# Designing a minibinder against a heptose bisphosphate phosphatase

A phenylalanine on a helix of the target marked this site, offering an aromatic ring amid prolines, a glycine and several polar side chains. The target was D,D-heptose 1,7-bisphosphate phosphatase from Bacteroidota, and the binder was an 89-residue minibinder. No experiment was involved: the structures were models, and every effect on binding described here was computed.

Target sequence: MSNLPVIDKNWTLFLDRDGVINVEKKEEYILNWDEFQFLPGVLEALHMLNAAFGKIVIVTNQKCIGKGLLTVAGLNTIHNNMLNIIEENGGRINKIYFCPDLADDSPNRKPQPGMAFQAKNDFPDINFSKSIMIGNKLSDMAFAKNACMYSIFVATTNPETPFPHPLIDARFNDLIDAAKALTKA

Starting binder sequence: DDDDDDDDDDDDDDKEKAKEKLEQHLMFLFLPMEFFEELLEEYQEVQDDDDDEESEEEKARIEERMERALDFMFQAIEKIMKLAAKIAQ

The predicted pose of the binder on its target:
């Protein structure tokens, strides 16, 4: 039973990266392109979502940069390779926002909504009440609520997460299941 | 409070980097303020239109969003105050 909003080109999609787009490395970081693996169905999902949403952005916590384990240039290399494959498969990501900070309470670090405000600054037509955040952690769901968005949880890495939950407006197994539900006529 | 871990960051000991961080946090004060103003305009429109049950529920949703914007602004102010104290030192 889904209480999903009806999506059109006035809607903005915010996506986590790890555990939504790519396989999440538990207890470790993705530090190079060879470690990056798309989750099943993600490229098809992004194609479907590109047809429905006006803007699609990624918001990702990347504490590994603050720890000195990965440079911004290294992250850009990973992201450029990712974006090339997404585009080859008919998807589109308008911009990627990341938080390099070590501090857990950084305004840019999810669940704080700083990256949502960065996106609104870049794309002034973004309307948070017409925005969806898709993530795989309760911190992603709290980010959505702190930024006043609709929150979708995907059970890729944390299937034990309770539902219903005050922070979760809808739950799916993965991004492709969410995309199918969001793009039904 | 884990805010002290941020203050131990090597970047926070440099006054010039603290000034750059201060400018970044000012953005996180002013952008939510603009969002709050948008929400206030929306709230006034709902207030002026109708006073039925759906209008009261919509007002409550807008109030919650305004409250969340304020909470983020206060957190930004807290960070700004810490950075300002570091620079003045």

That phenylalanine was the target's Phe117, and two binder helices lay against it and its neighbours. In each round a script changed the baseline, the best design so far, and the variant was compared with it. All changes were to the binder.

## Round 1: D6E + E38W + F72I

The binder's Asp6, in a loop, had no lasting target contact. Glu38 on helix 1 formed a salt bridge with the target's Lys120, and Phe72 on helix 2 rested against Pro107, Pro113 and Phe117.

The variant ranked worse and could not be placed reliably on the target. Losing a charge pair or a broad ring could have hurt, but the effects could not be separated.

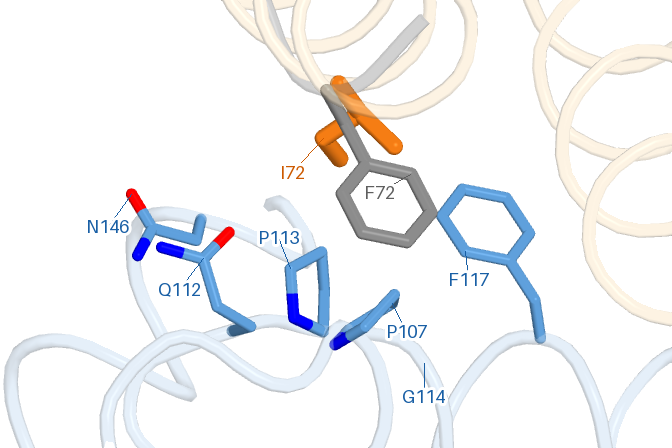
F72I laid onto the baseline pose near the target's Pro107, Pro113 and Phe117, with the old side chain gray, the new one orange and target residues blue. The close-ups each come from a single predicted structure, whose polar contacts are dashed; a bond that most other predictions lack is treated as absent in the text.

## Round 2: L31W

Leu31, on the binder's first helix, touched the target's Phe117 and Asn121.

Tryptophan here ranked worse, and the binding position became uncertain. Its large, rigid indole may not have fitted where leucine lay against the target helix.

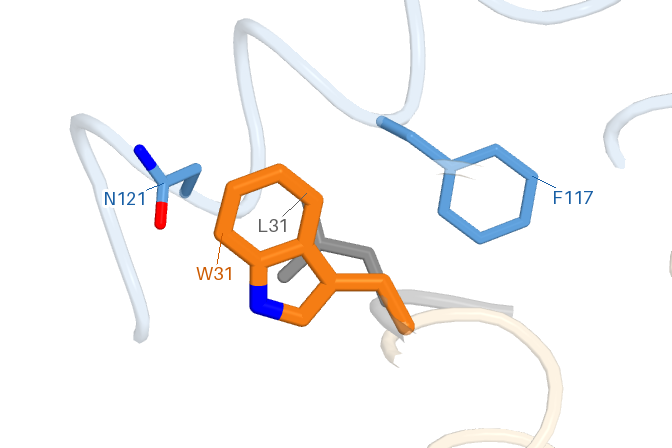
L31W laid onto the baseline pose beside the target's Phe117 and Asn121.

## Round 3: H25W

His25, also on helix 1, leaned against Pro107 in a target loop.

This change ranked better and became the baseline. Trp25 still met Pro107, and since proline rings stack well on aromatic faces, the broader indole probably made a better partner. The pose also shifted: the binder's Arg68 lost its hydrogen bond to Asn146, and Lys79 no longer nestled against Asp105.

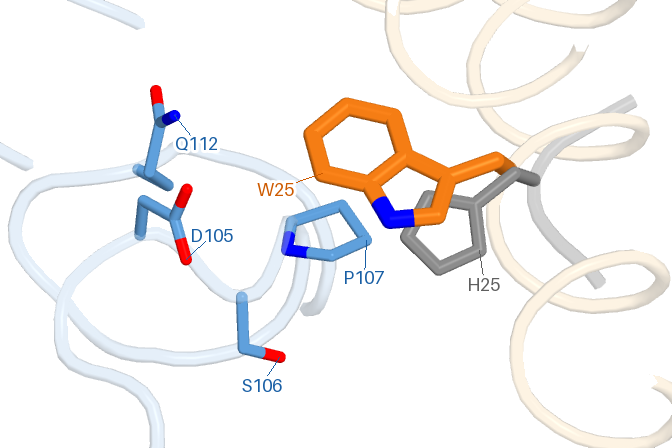
H25W with the target's Asp105, Ser106, Pro107 and Gln112.

## Round 4: D1Q + F28H + R65L

The binder's Asp1, in a loop, only grazed the target's Lys63. Phe28 on helix 1 now covered Pro107, Pro113, Gly114 and Phe117, while Arg65 on helix 2 touched Cys148.

The combination ranked worse, with no dependable pose. A smaller, more polar histidine may have suited that nonpolar patch poorly, although the other changes could have contributed.

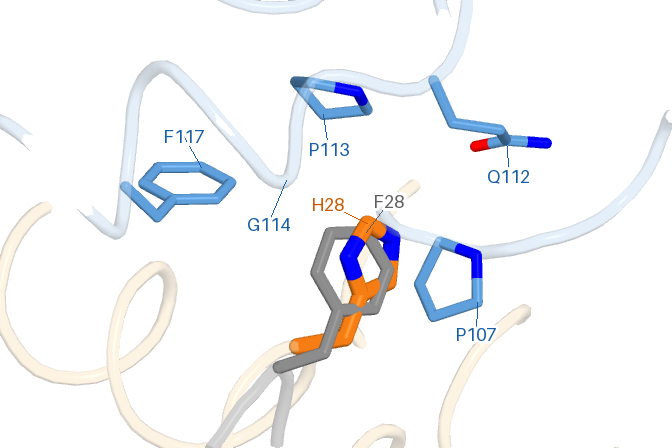
F28H among the target's Pro107, Pro113, Gly114 and Phe117.

## Round 5: Q24I + F28W + R68M

On the binder's first helix, Gln24 touched the target's Pro107, and Phe28 spanned the patch from Pro107 to Phe117. Arg68 on helix 2 hydrogen-bonded to the backbone of Lys145.

Together these changes ranked far worse, and the model settled on no clear arrangement. Tryptophan might have crowded the patch, and methionine could not supply arginine's hydrogen bond, but neither was tested alone.

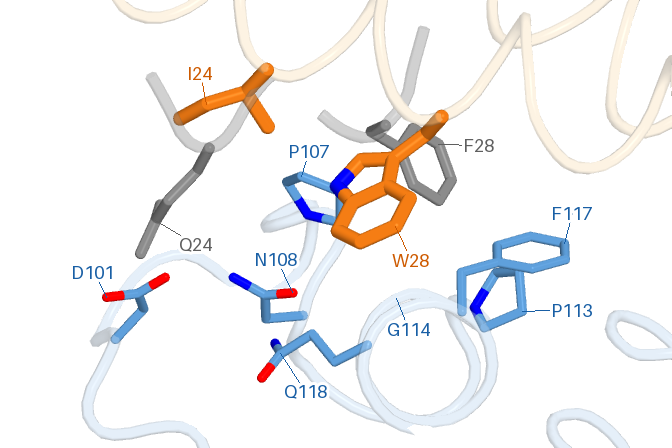
F28W and Q24I near the target's Asp101, Pro107, Gly114 and Phe117.

## Round 6: Q24E + W25H + R68I

The binder's Gln24 and Trp25 both lay against the target's Pro107, and Arg68 bonded to the Lys145 backbone.

The result ranked far worse and lacked a trustworthy pose. Restoring histidine undid the change from round 3, and Glu24 may have been repelled by the target's nearby Asp101. The part played by Ile68 could not be read from this combination.

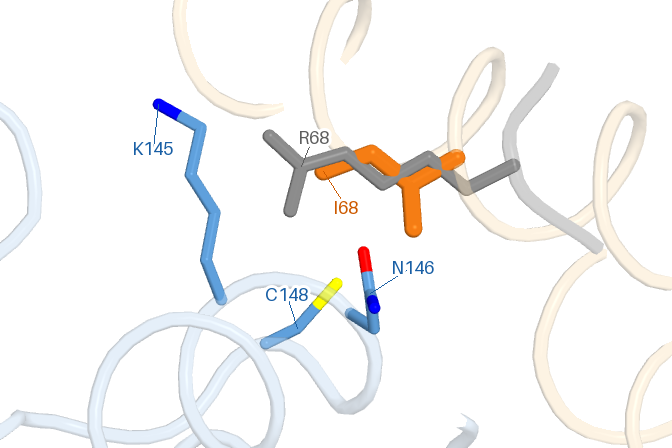
R68I beside the target's Lys145, Asn146 and Cys148.

## Round 7: L31V + E38A

Both positions lay on binder helix 1, where Leu31 contacted the target's Phe117 and Asn121, and Glu38 paired with Lys120.

This variant ranked far worse, its placement unresolved. Valine is shorter than leucine and less comfortable in a helix, and alanine cannot form a salt bridge, so two holds on the same target helix may have weakened together.

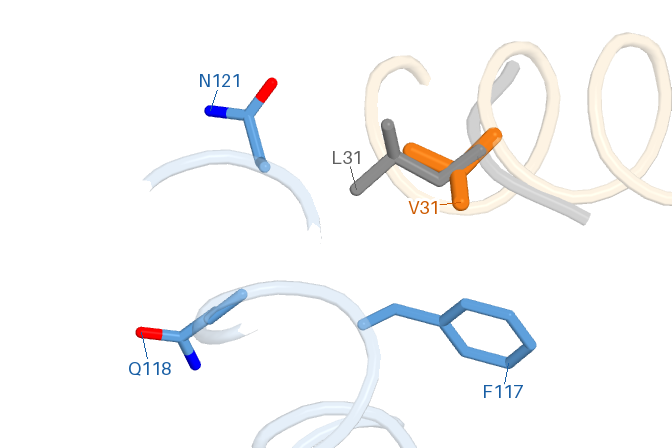
L31V laid onto the baseline pose near the target's Phe117, Gln118 and Asn121.

## Round 8: R65A + R68E

On binder helix 2, Arg65 rested on the target's Cys148, and Arg68 donated a hydrogen bond to the Lys145 backbone.

Replacing both arginines ranked far worse, leaving no credible model of the complex. Alanine probably fell short of Cys148, and a charged glutamate cannot donate to a backbone carbonyl. Either could have mattered.

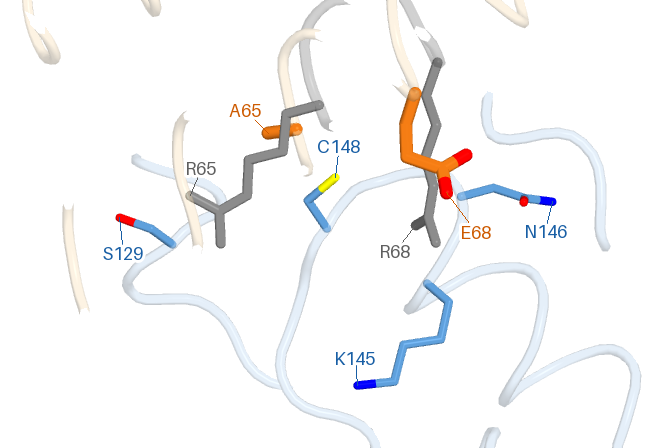
R68E and R65A with the target's Ser129, Lys145, Asn146 and Cys148.

## Round 9: Q24N + P32K

Along the binder's first helix, Gln24 met the target's Pro107 and Pro32 met Phe117.

The pair ranked far worse, and no pose could be trusted. Lysine may have brought an unwelcome charge to the aromatic ring, or the shorter asparagine may have lost its reach to the target loop.

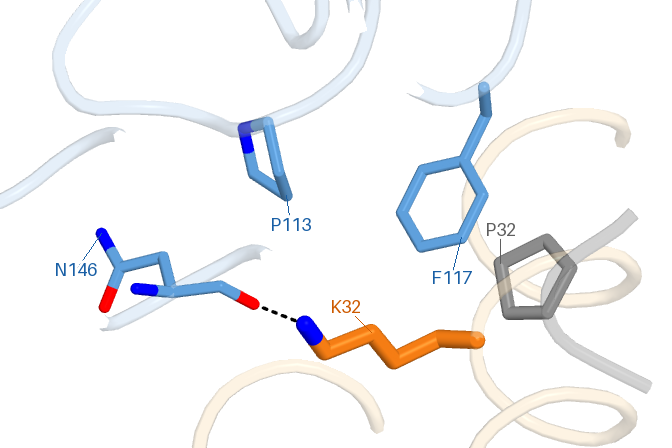
P32K near the target's Pro113, Phe117 and Asn146.

## Round 10: D1E + L31K + F35I

The binder's Asp1 brushed the target's Lys63. On helix 1, Leu31 touched Phe117 and Asn121, and Phe35 lay against Phe117 and Phe128.

These changes ranked worse, again without a well-defined complex. Adding a charge and removing a ring plausibly spoiled the hydrophobic cover over Phe117, though no single cause was isolated.

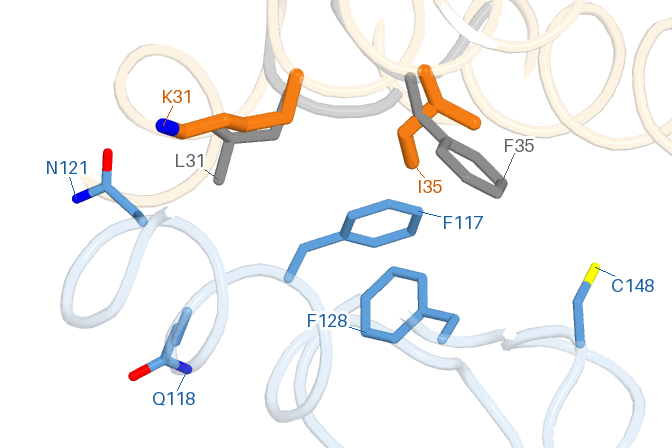
F35I and L31K laid onto the baseline pose near the target's Phe117, Asn121 and Phe128.

## Round 11: D5Q + F72H

Asp5, in the binder's acidic opening loop, had no persistent target contact. Phe72 on helix 2 sat against the target's Pro113 and Asn146.

The variant ranked far better, and both changes entered the baseline. His72 kept those contacts and added a hydrogen bond to the Asn146 backbone. A ring with a polar nitrogen seemed well matched to this partly polar spot. Gln5 stayed clear of the target, making histidine the likelier cause, though it was not tested separately.

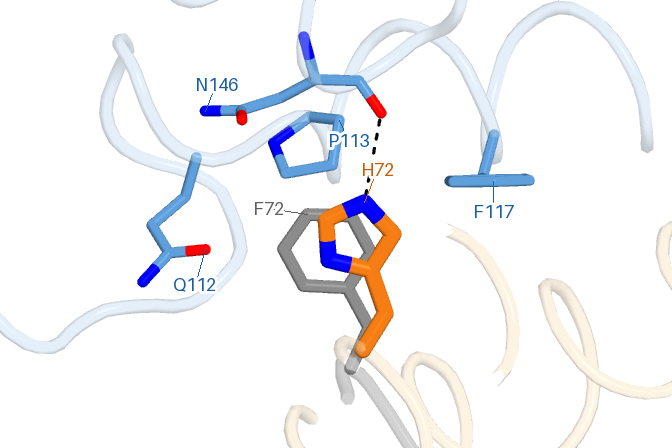
F72H with the target's Gln112, Pro113, Phe117 and Asn146.

## Round 12: E16A + R68I + A84N

Neither Glu16 on binder helix 1 nor Ala84 on helix 2 held a steady contact. Arg68 now lay along the target's Lys145, Asn146 and Cys148, hydrogen-bonding to Asn146 and the Lys145 backbone.

This set ranked better, and all three changes were carried forward. Ile68 gave up the hydrogen bonds but fitted against Asn146 and Cys148, while Ala16 and Asn84 remained off the interface. Isoleucine had also appeared in the much poorer variant of round 6, with different companions. Perhaps His72 now met the local polar need, but the contacts alone did not explain the gain.

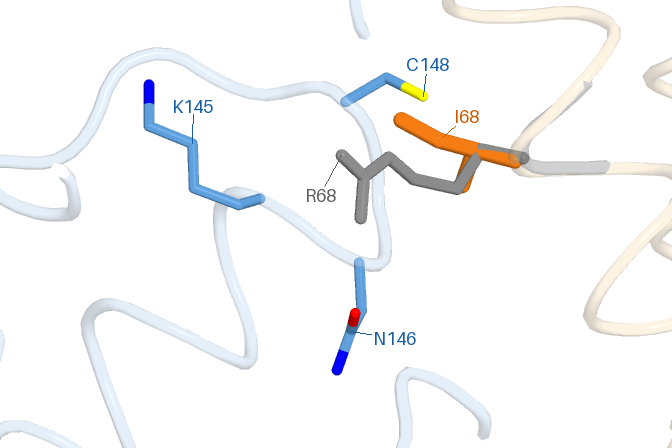
R68I next to the target's Lys145, Asn146 and Cys148.

## Round 13: F28Y

The binder's Phe28, on helix 1, contacted the target's Pro107, Pro113, Gly114 and Phe117.

Adding just a hydroxyl ranked worse. Tyr28 kept the prolines and glycine but lost Phe117, suggesting that the polar tip displaced the ring. A snug, nonpolar site would also fit the earlier variants containing histidine or tryptophan here.

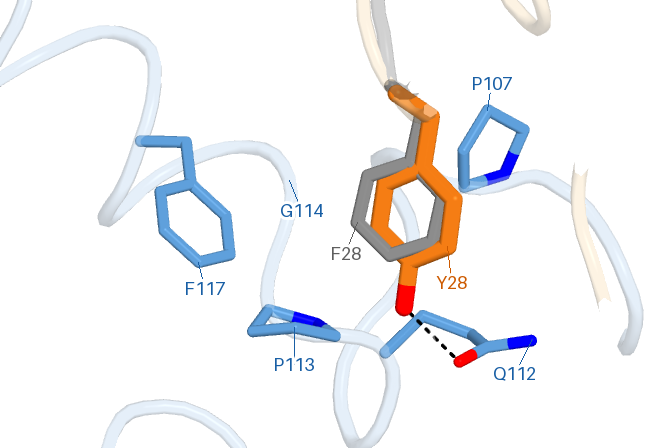
F28Y among the target's Pro107, Pro113, Gly114 and Phe117.

## Round 14: R65K + H72N

On binder helix 2, Arg65 touched the target's Ser129 and Cys148. His72 rested on Pro113 and Asn146 and bonded to the latter's backbone.

The double change ranked worse. Lys65 still reached Cys148 and hydrogen-bonded to Ser129. Asn72 preserved the backbone bond but lost the ring's close fit, hinting that the bond alone was insufficient, although lysine may have shared responsibility.

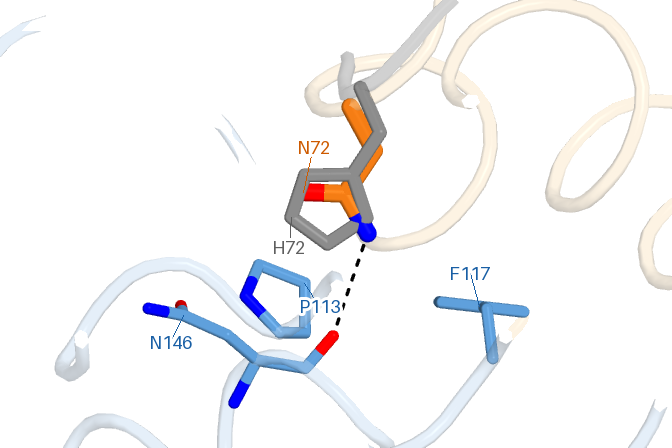
H72N near the target's Pro113, Phe117 and Asn146.

## Round 15: E20Y + W25F + P32L

All three positions were on binder helix 1. Glu20 had no regular partner, Trp25 touched the target's Pro107, and Pro32 touched Phe117.

The variant ranked about the same, so the baseline stayed. Phe25 and Leu32 kept their predecessors' partners, Tyr20 lay against Asp101 and hydrogen-bonded to it, and the binder's Lys21 gained a salt bridge with Asp105. Meanwhile Ile68 lost Asn146, and Gln75 lost its hydrogen bond to Gln112. Gains and losses may have cancelled.

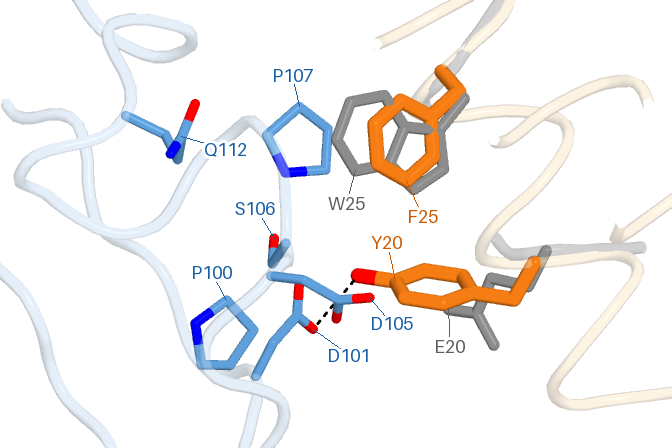
W25F and E20Y with the target's Asp101, Asp105 and Pro107.

## Round 16: W25F

The binder's Trp25, resting on the target's Pro107, was this time replaced alone.

Phenylalanine ranked far worse and gave no reliable pose. Like histidine, it presumably offered the proline too little surface. The accompanying changes in round 15 had apparently compensated for the smaller ring.

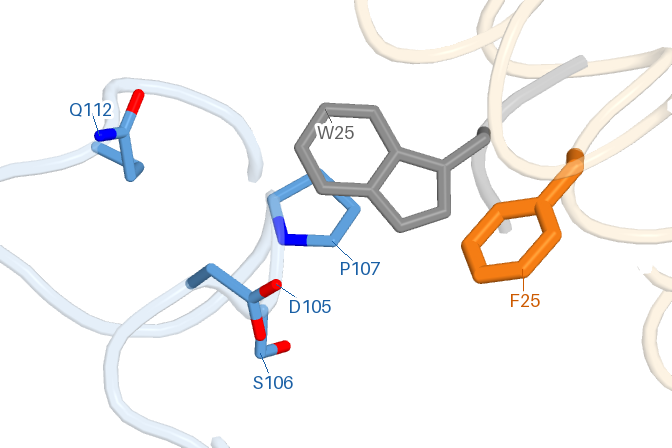
W25F beside the target's Asp105, Ser106, Pro107 and Gln112.

## Round 17: R65T + K79P

On binder helix 2, Arg65 contacted the target's Ser129 and Cys148, and Lys79 formed a salt bridge with Asp105.

This pair ranked worse. Thr65 retained only Cys148, and Pro79 had no stable contact. Elsewhere the binder's Gln24 lost a hydrogen bond to Asp101, Phe28 lost Phe117, and Phe35 lost Cys148. Proline may have distorted the helix, which could account for such distant losses.

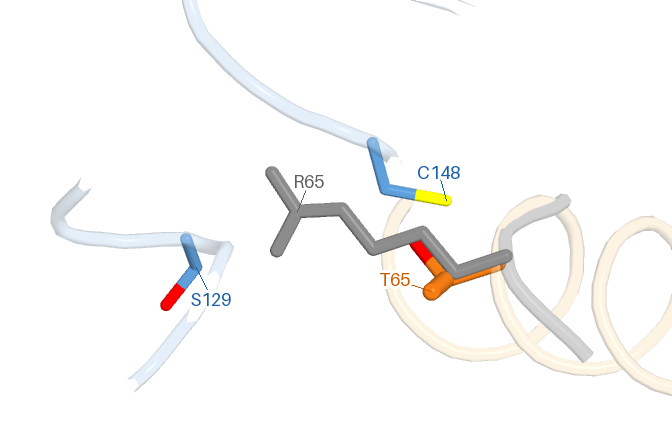
R65T with the target's Ser129 and Cys148.

## What the target wants from a binder

The best design came from round 12 and carried D5Q + E16A + H25W + R68I + F72H + A84N. It ranked far better than the start, with a confidently predicted interface.

Final binder sequence: DDDDQDDDDDDDDDKAKAKEKLEQWLMFLFLPMEFFEELLEEYQEVQDDDDDEESEEEKARIEERMEIALDHMFQAIEKIMKLNAKIAQ

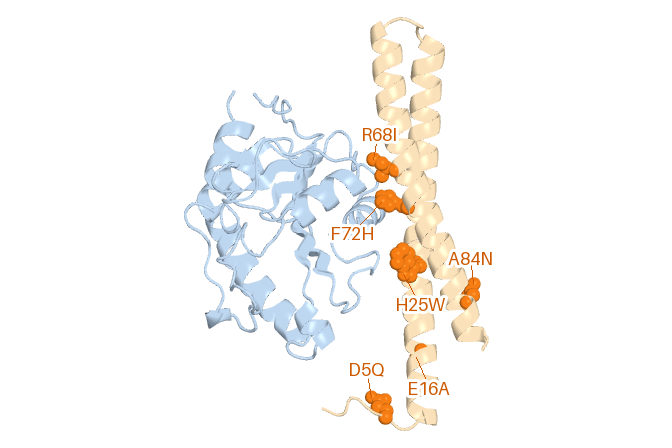
The whole final complex, with the target pale blue, the binder pale orange and side chains that differ from the start as orange spheres.

The predictions favored a hydrophobic face on binder helix 1, with Phe28, Leu31, Pro32 and Phe35 around the target's Phe117, and the broad ring of Trp25 on Pro107. Single changes supported tryptophan at 25, phenylalanine at 28 and leucine over tryptophan at 31. Leucine at 32 was tolerated in one combination.

On helix 2, they favored histidine at 72, able both to lie against Pro113 and to bond with the Asn146 backbone. Alongside it, isoleucine served at 68 against Asn146 and Cys148, and the long Arg65 reached Ser129 and Cys148. Around the rim, the binder's Glu38 and Lys79 paired with the target's Lys120 and Asp105, while Gln24 and Gln75 hydrogen-bonded to Asp101 and Gln112. Evidence for these positions was less direct, since none was changed alone.

The predictions argued against a smaller ring at 25 without compensation, a hydroxyl at 28 and extra bulk at 31. More tentatively, they discouraged charges at 31 and 32, removal of the rim salt bridges, and proline within helix 2.